The surface this binder covers runs across several helices of a kinesin light chain from Sphagnurus paluster. One side offers a patch of alanine, leucine, valine and isoleucine, while the other is polar and dotted with aspartates. Over it lies a 63-residue minibinder with two helices. Every structure here is a prediction, and effects on binding are computed from those models rather than measured.

Target sequence: MQRLAITYRHQGQLEQAEELQAQVLKICKQKLGSDHPDTLSIMQNLAITYESQGQLQQAEELQAQVLKIRKQKLGSDHPDTLDIMQNLAITYRSQGQLEQAEELQAQVLKICKQKLGSDHPDTLDIMQNLAITYRRQGQLQQAEELKAQILKIQDKKGLRS

Starting binder: EEEEEEEEEEDKILRNYGALEELYEYLERMYRNSRYNSRYGRNLERNMRIIRRIRDEIERRRR

The binder's first helix takes the greasy side, setting Leu20, Leu23 and Tyr26 against a patch formed by target Ala17, Leu20, Gln21 and Val24. Its second helix pairs Arg39, Arg42, Arg46 and Arg53 with target Asp83, Asp122, Asp80 and Asp38, respectively. All mutations are in the binder, and each mutant is compared with the parent sequence, meaning the best design so far.

## Mutant 1: Glu9Ile/Ile54Ser

Q: Is Glu9Ile/Ile54Ser likely to be harmful to binding?

A: Yes, it is predicted to be very harmful. Binder Glu9, in the first helix, has no steady partner, while Ile54, in the second, grazes target Ile27 and Cys28. The mutant cannot be placed reliably on the target, and neither mutation can be blamed alone.

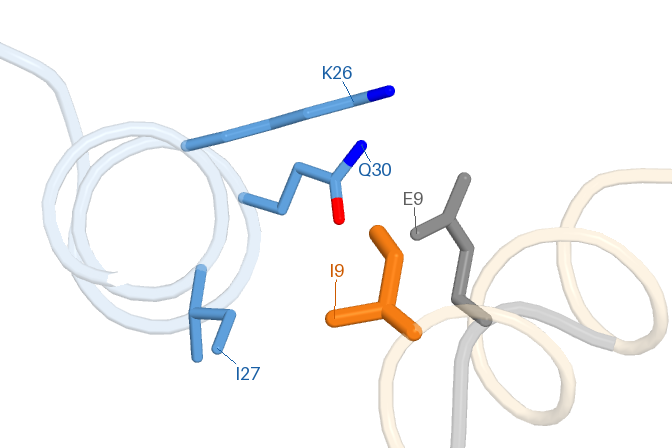
Glu9Ile overlaid on the parent's pose near target Lys26, Ile27 and Gln30, with the old side chain gray, the new one orange and target residues blue. In every panel, a dashed line is a polar contact in that particular model; the text follows the consensus of the predictions, so the two can differ.

## Mutant 2: Arg53Gly/Ile54Thr

Q: Does Arg53Gly/Ile54Thr strengthen the binder's hold on the target?

A: No, predicted binding gets much weaker. Glycine gives up the salt bridge to target Asp38, and threonine only brushes target Val24 and Ile27. The binder shifts, gaining contacts through its Glu9 and Lys12 but losing packing at Leu23 and Tyr26. The missing charge pair may contribute, as may glycine's poor fit in helices.

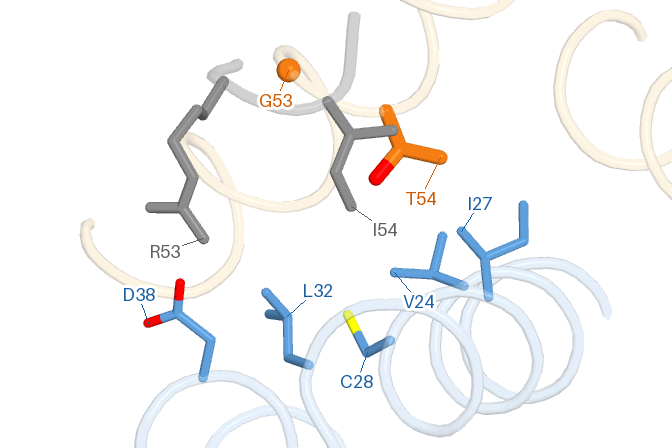
Arg53Gly/Ile54Thr beside target Val24, Ile27, Cys28 and Asp38.

## Mutant 3: Leu20Phe/Arg53Gln

Q: Consider Leu20Phe/Arg53Gln. Does it raise, lower or preserve binding?

A: It lowers predicted binding. Binder Leu20 rests on target Val24, whereas the bulkier phenylalanine meets target Ala17, Leu20 and Gln21 in a shifted pose. Neutral glutamine drops the salt bridge to target Asp38. Binder Leu23 and Tyr26 again lose packing, hinting that Arg53 helps keep the helices in register, though it is not changed alone.

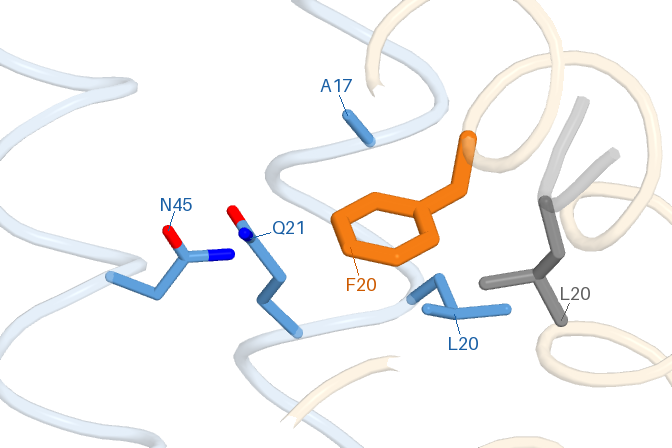
Leu20Phe near target Ala17, Leu20 and Gln21, with the parent overlaid on the mutant's pose.

## Mutant 4: Leu23Phe/Arg42Lys

Q: True or false: compared with the parent sequence, Leu23Phe/Arg42Lys changes binding very little.

A: False; modelled binding deteriorates. Binder Leu23 nestles against target Leu20, Gln21 and Val24, but phenylalanine lands on target Leu14 and Ala17 as the binder moves. Lysine keeps the positive charge at position 42 yet loses the salt bridge to target Asp122, perhaps because its reach is shorter. Either change could be responsible.

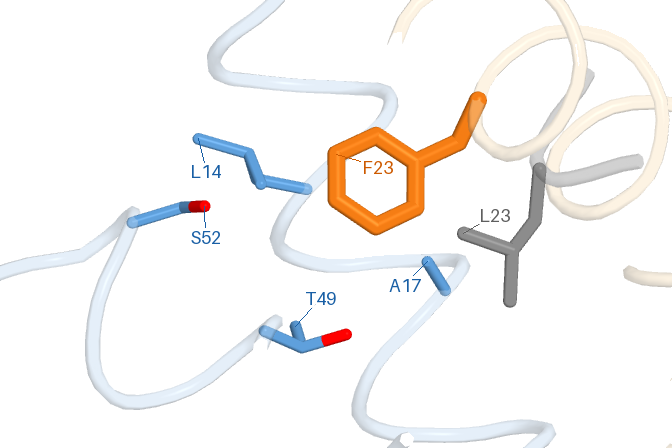
Leu23Phe near target Leu14 and Ala17, with the parent overlaid on the mutant's pose.

## Mutant 5: Arg29Gln/Arg46Met

Q: Would you expect Arg29Gln/Arg46Met to destabilise the complex?

A: Yes, it is predicted to be greatly destabilised. Binder Arg29 only skims target Gln13, but Arg46 hydrogen-bonds to target Ser41 and pairs with Asp80. Methionine can do neither, which may outweigh any relief from the like charge of nearby target Arg70. The double mutant yields no dependable pose to check this against.

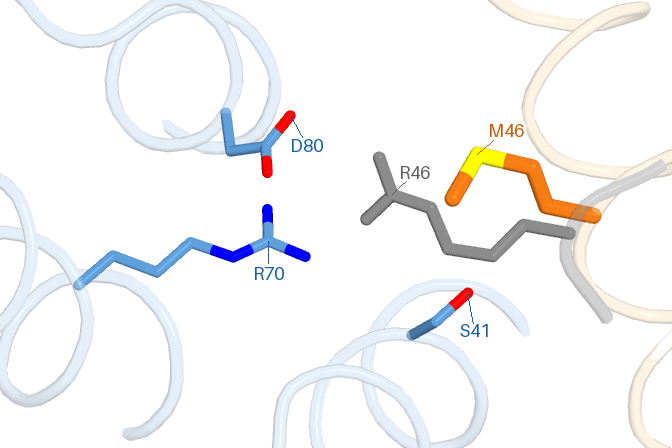
Arg46Met among target Ser41, Arg70 and Asp80.

## Mutant 6: Asn16Leu

Q: Is Asn16Leu likely to hurt binding?

A: Yes, the predicted loss is large. Binder Asn16, in the first helix, makes only glancing contact with target Gln23. A hydrophobic side chain of similar size leaves the binder's placement uncertain, a result that so light a contact does not explain.

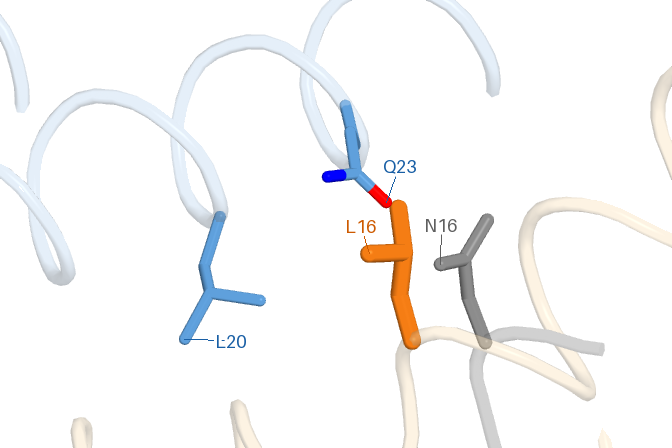
Asn16Leu overlaid on the parent's pose beside target Leu20 and Gln23.

## Mutant 7: Asn47Gln

Q: Does Asn47Gln tighten the binder's grip?

A: No, computed binding is far weaker. Binder Asn47, midway along the second helix, hydrogen-bonds to the backbone of target Ser41 and fits against Ile42 and Asn45. Glutamine carries the same amide one carbon farther out, and no convincing arrangement emerges. The site may have little room for extra length.

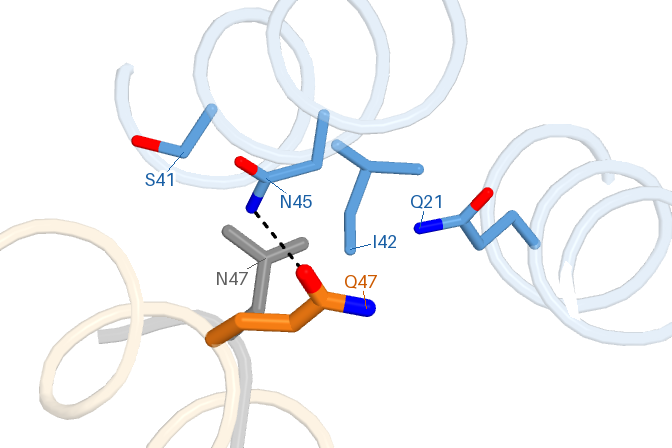
Asn47Gln with target Gln21, Ser41, Ile42 and Asn45.

## Mutant 8: Arg61His

Q: Consider Arg61His. Does binding rise, fall or hold steady?

A: It falls sharply in the prediction. Binder Arg61, near the end of the second helix, sits close to the like charge of target Lys31, while histidine finds no lasting partner. Removing a repulsion would normally help, so the contacts leave this result unexplained.

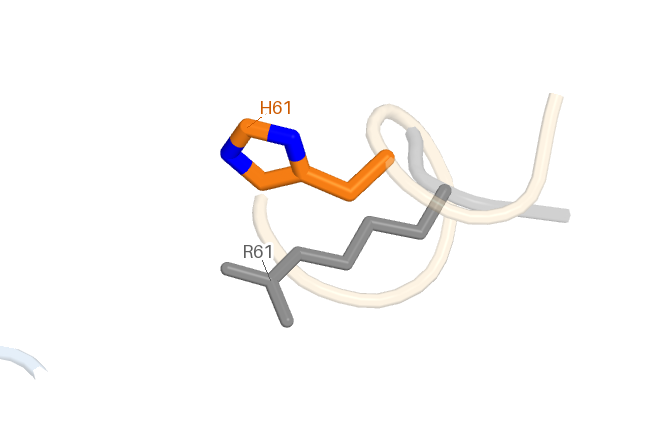
Arg61His, with the parent overlaid on the mutant's pose and no target residue close enough to draw.

## Mutant 9: Tyr26Val

Q: True or false: Tyr26Val makes little difference to binding.

A: False; predicted binding deteriorates badly. Binder Tyr26, in the first helix, covers target Ala17, and with valine the complex has no well-defined geometry. Alanine protrudes so little that a large side chain may be needed to reach it.

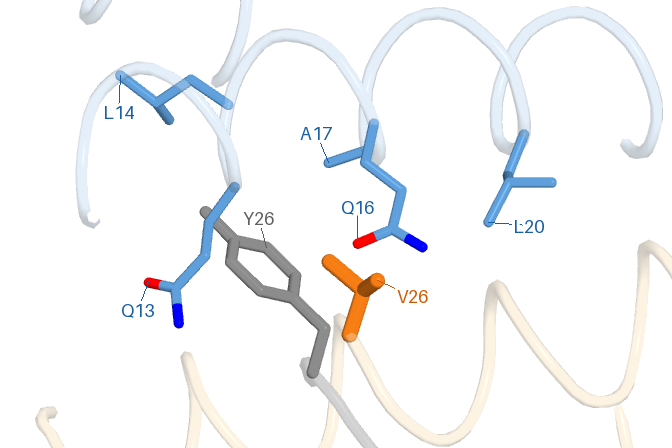
Tyr26Val facing target Gln13, Ala17 and Leu20.

## Mutant 10: Leu44Thr

Q: Would you expect Leu44Thr to make the complex less stable?

A: Yes, much less stable, according to the model. Binder Leu44 lightly touches target Asn45, and threonine turns that into a hydrogen bond. But the pose shifts: binder Asn43 and Asn47 gain hydrogen bonds to target Ser41, while binder Arg46 loses its own and Arg39 lets go of target Gln86. The new bonds apparently do not repay the rearrangement.

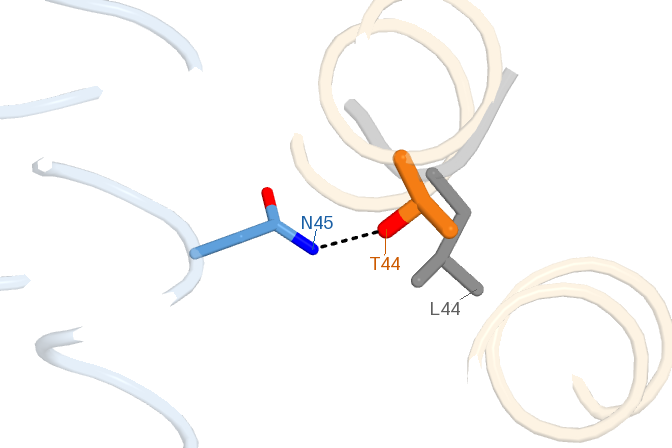
Leu44Thr next to target Asn45.

## Mutant 11: Tyr26Ile

Q: Is Tyr26Ile likely to damage binding?

A: Yes, severe damage is predicted. Isoleucine is larger than valine, but it too leaves the binder without a reliable pose when it replaces the ring over target Ala17. Both are shorter than tyrosine and branch next to the backbone, so lost reach and a poorer fit within the helix are both plausible causes.

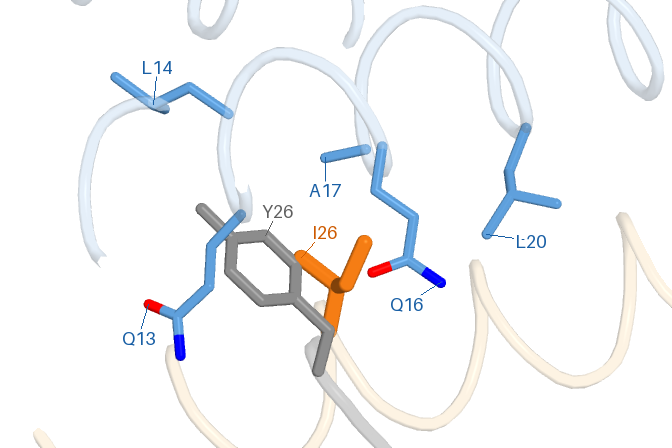
Tyr26Ile overlaid on the parent's pose near target Gln13, Ala17 and Leu20.

## Mutant 12: Asn43Gly/Ile50Phe

Q: Does Asn43Gly/Ile50Phe help the binder hold on?

A: No, binding is expected to be much weaker. Binder Asn43 hydrogen-bonds to target Asp83, and binder Ile50 leans on target Asp38 and Ile42. Glycine removes the amide and may loosen the second helix, while phenylalanine may crowd its neighbours. The mutant's placement is unresolved, and the two effects cannot be separated.

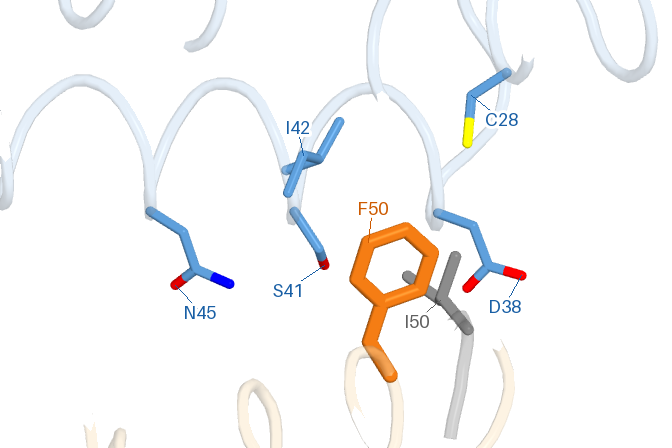
Ile50Phe among target Asp38, Ser41 and Ile42.

## Mutant 13: Asn47Leu

Q: Consider Asn47Leu. Does it raise, lower or preserve binding?

A: It lowers modelled binding steeply. Leucine is close to asparagine in size, but its side chain cannot hydrogen-bond to target Ser41, and no trustworthy pose results. Taken with the glutamine mutant, this suggests that the position needs polarity as well as compactness.

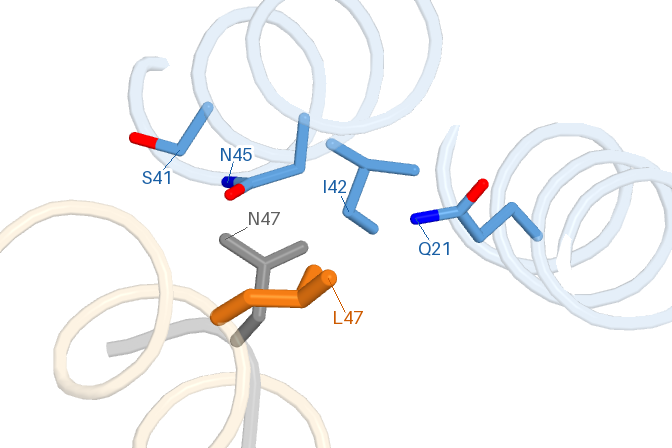
Asn47Leu beside target Ser41, Ile42 and Asn45.

## Mutant 14: Arg39His

Q: True or false: Arg39His leaves binding about where it was.

A: False; computed binding becomes far worse. Binder Arg39, early in the second helix, forms a salt bridge with target Asp83 and hydrogen-bonds to that residue's backbone and to target Gln86 and Asn87. Shorter and mostly uncharged, histidine probably cannot sustain this network, and the mutant has no clear seat on the target.

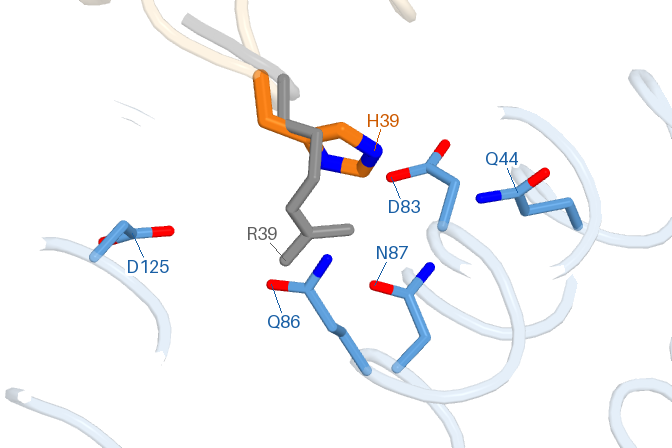
Arg39His overlaid on the parent's pose near target Asp83, Gln86 and Asn87.

## Mutant 15: Asn47Asp

Q: Would you expect Asn47Asp to destabilise the complex?

A: No, the complex is predicted to be stabilised. Where asparagine bonds to the backbone of target Ser41, aspartate hydrogen-bonds to the side chains of target Ser41 and Asn45, still resting against Ile42 and Asn45. Elsewhere, binder Asn43 gains a backbone hydrogen bond to target Asn45, although binder Arg46 loses its bond to target Ser41 and binder Ile50 leaves target Ile42.

Aspartate keeps asparagine's length and is a strong hydrogen-bond acceptor, which may be why it suits a site that rejects glutamine and leucine. Asn47Asp joins the parent sequence.

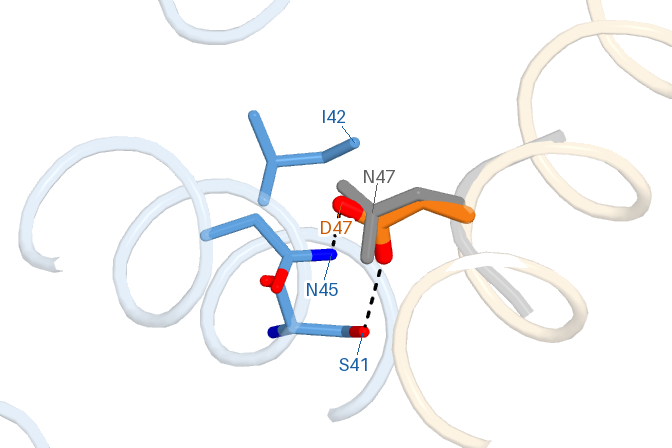
Asn47Asp with target Ser41, Ile42 and Asn45.

## Mutant 16: Asn37Ser

Q: Is Asn37Ser likely to be harmful to binding?

A: Yes, the model finds it very harmful. Binder Asn37, in the loop between the helices, has no consistent target contact, whereas serine hydrogen-bonds to target Asp83. The binder shifts, its Glu5 and Glu6 pairing with target Lys26 and Lys31 while its Asn16, Ala19 and Leu20 lose packing. The added polar contacts seem a poor trade for that fit.

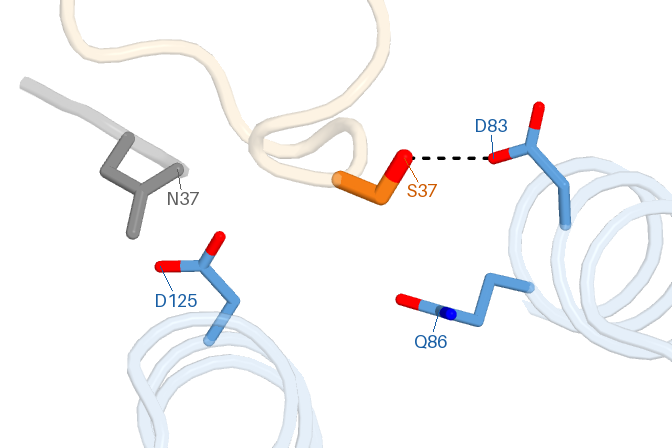
Asn37Ser near target Asp83, Gln86 and Asp125, with the parent overlaid on the mutant's pose.

## Mutant 17: Asn16Ser/Asp47Gln

Q: Does Asn16Ser/Asp47Gln strengthen binding?

A: No, predicted binding weakens greatly. In the current parent sequence, Asn16 lies against target Ile27, and Asp47 bonds to target Ser41 and Asn45. Changing both leaves the pose in doubt. Glutamine at position 47 already fares badly alone, so it could account for the loss, while serine's share is unknown.

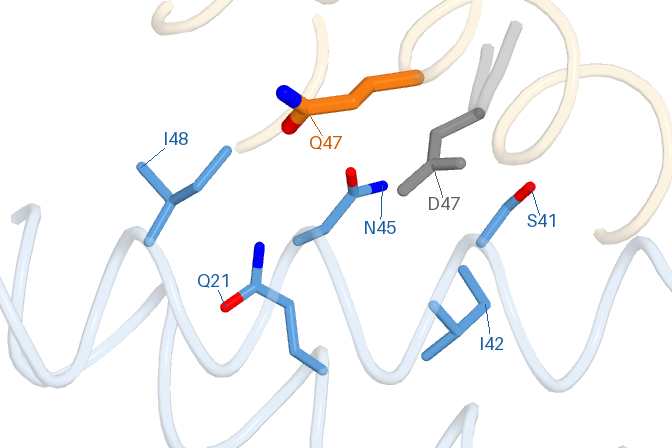
Asp47Gln among target Ser41, Ile42, Asn45 and Ile48.

## Mutant 18: Leu27Tyr/Met30Glu

Q: Consider Leu27Tyr/Met30Glu. Does it raise, lower or preserve binding?

A: It raises predicted binding. Neither of the original first-helix residues steadily touches the target. Tyrosine, longer and tipped with a hydroxyl, reaches target Gln21 with a hydrogen bond, while the new glutamate stays unpaired with the target. Binder Glu57 also gains a salt bridge to target Lys31, and binder Asp47 loses its packing against target Asn45 but keeps the hydrogen bond.

The tyrosine contact is an appealing explanation, but the credit belongs to the pair, since neither is tested alone. Both enter the parent sequence.

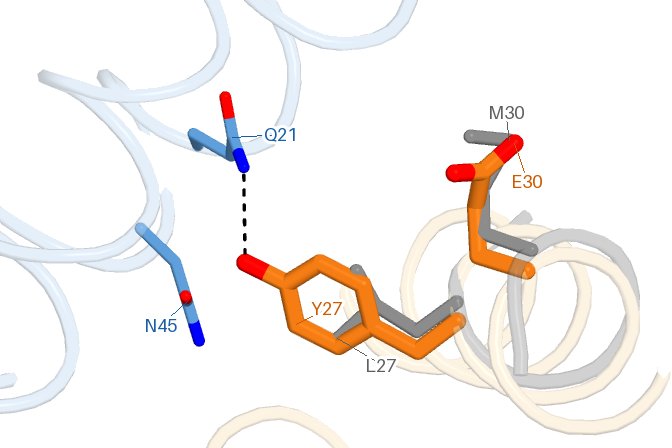
Leu27Tyr/Met30Glu with target Gln21 and Asn45.

## Mutant 19: Ile54Asp

Q: True or false: compared with the parent sequence, Ile54Asp changes binding very little.

A: False; modelled binding deteriorates drastically. Binder Ile54 only grazes target Ile27 and Cys28, yet with aspartate the binder can no longer be positioned with confidence. The earlier double mutants carrying serine or threonine here point the same way. This position probably needs a hydrophobic side chain, either to face that nonpolar patch or to support the binder's own fold.

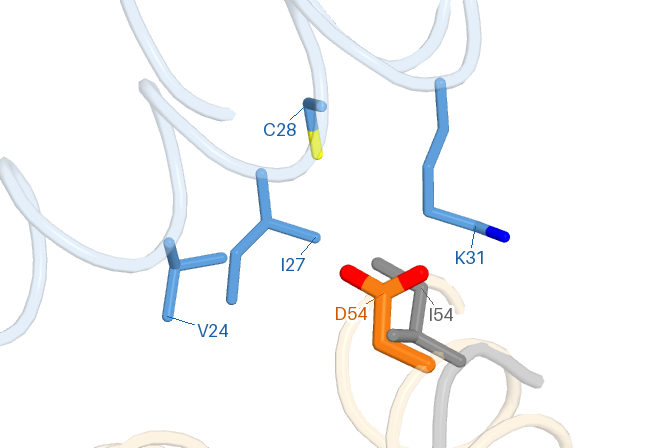
Ile54Asp overlaid on the parent's pose near target Val24, Ile27, Cys28 and Lys31.

## What this target wants

The best design carries Leu27Tyr/Met30Glu/Asn47Asp. Its interface is modelled with confidence, and it is predicted to bind better than the starting binder.

Final binder: EEEEEEEEEEDKILRNYGALEELYEYYEREYRNSRYNSRYGRNLERDMRIIRRIRDEIERRRR

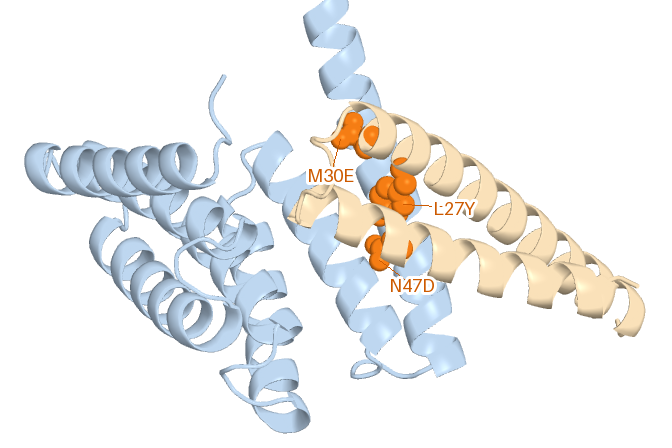
The whole final complex, with the target pale blue, the binder pale orange and the side chains of Leu27Tyr/Met30Glu/Asn47Asp as orange spheres.

On the target's hydrophobic side, the predictions favor leucines at binder positions 20 and 23, a large ring at 26 over target Ala17, and asparagine at 16 beside target Ile27. They also favor binder Tyr27, bonding to target Gln21, in combination with binder Glu30.

On the acidic side, they favor arginines at binder positions 39, 42, 46 and 53, with the most direct evidence for Arg39. Between the two regions, binder position 47 does best with a short hydrogen-bond acceptor, aspartate, facing target Ser41 and Asn45. Binder Tyr40 and Ile50 add packing, Asn43 adds hydrogen bonds, and Glu57 pairs with target Lys31.

The predictions argue against smaller branched residues at binder position 26, longer or greasy ones at 47, and polar ones at 54. Phenylalanine at 20, 23 or 50 is also suspect, though it appears only alongside other mutations. Even binder residues that seem to contribute little, such as Asn37, Leu44 and Arg61, deserve caution. In these models, a new hydrogen bond accompanies better binding when the rest of the binder stays seated, and worse binding when the pose slips.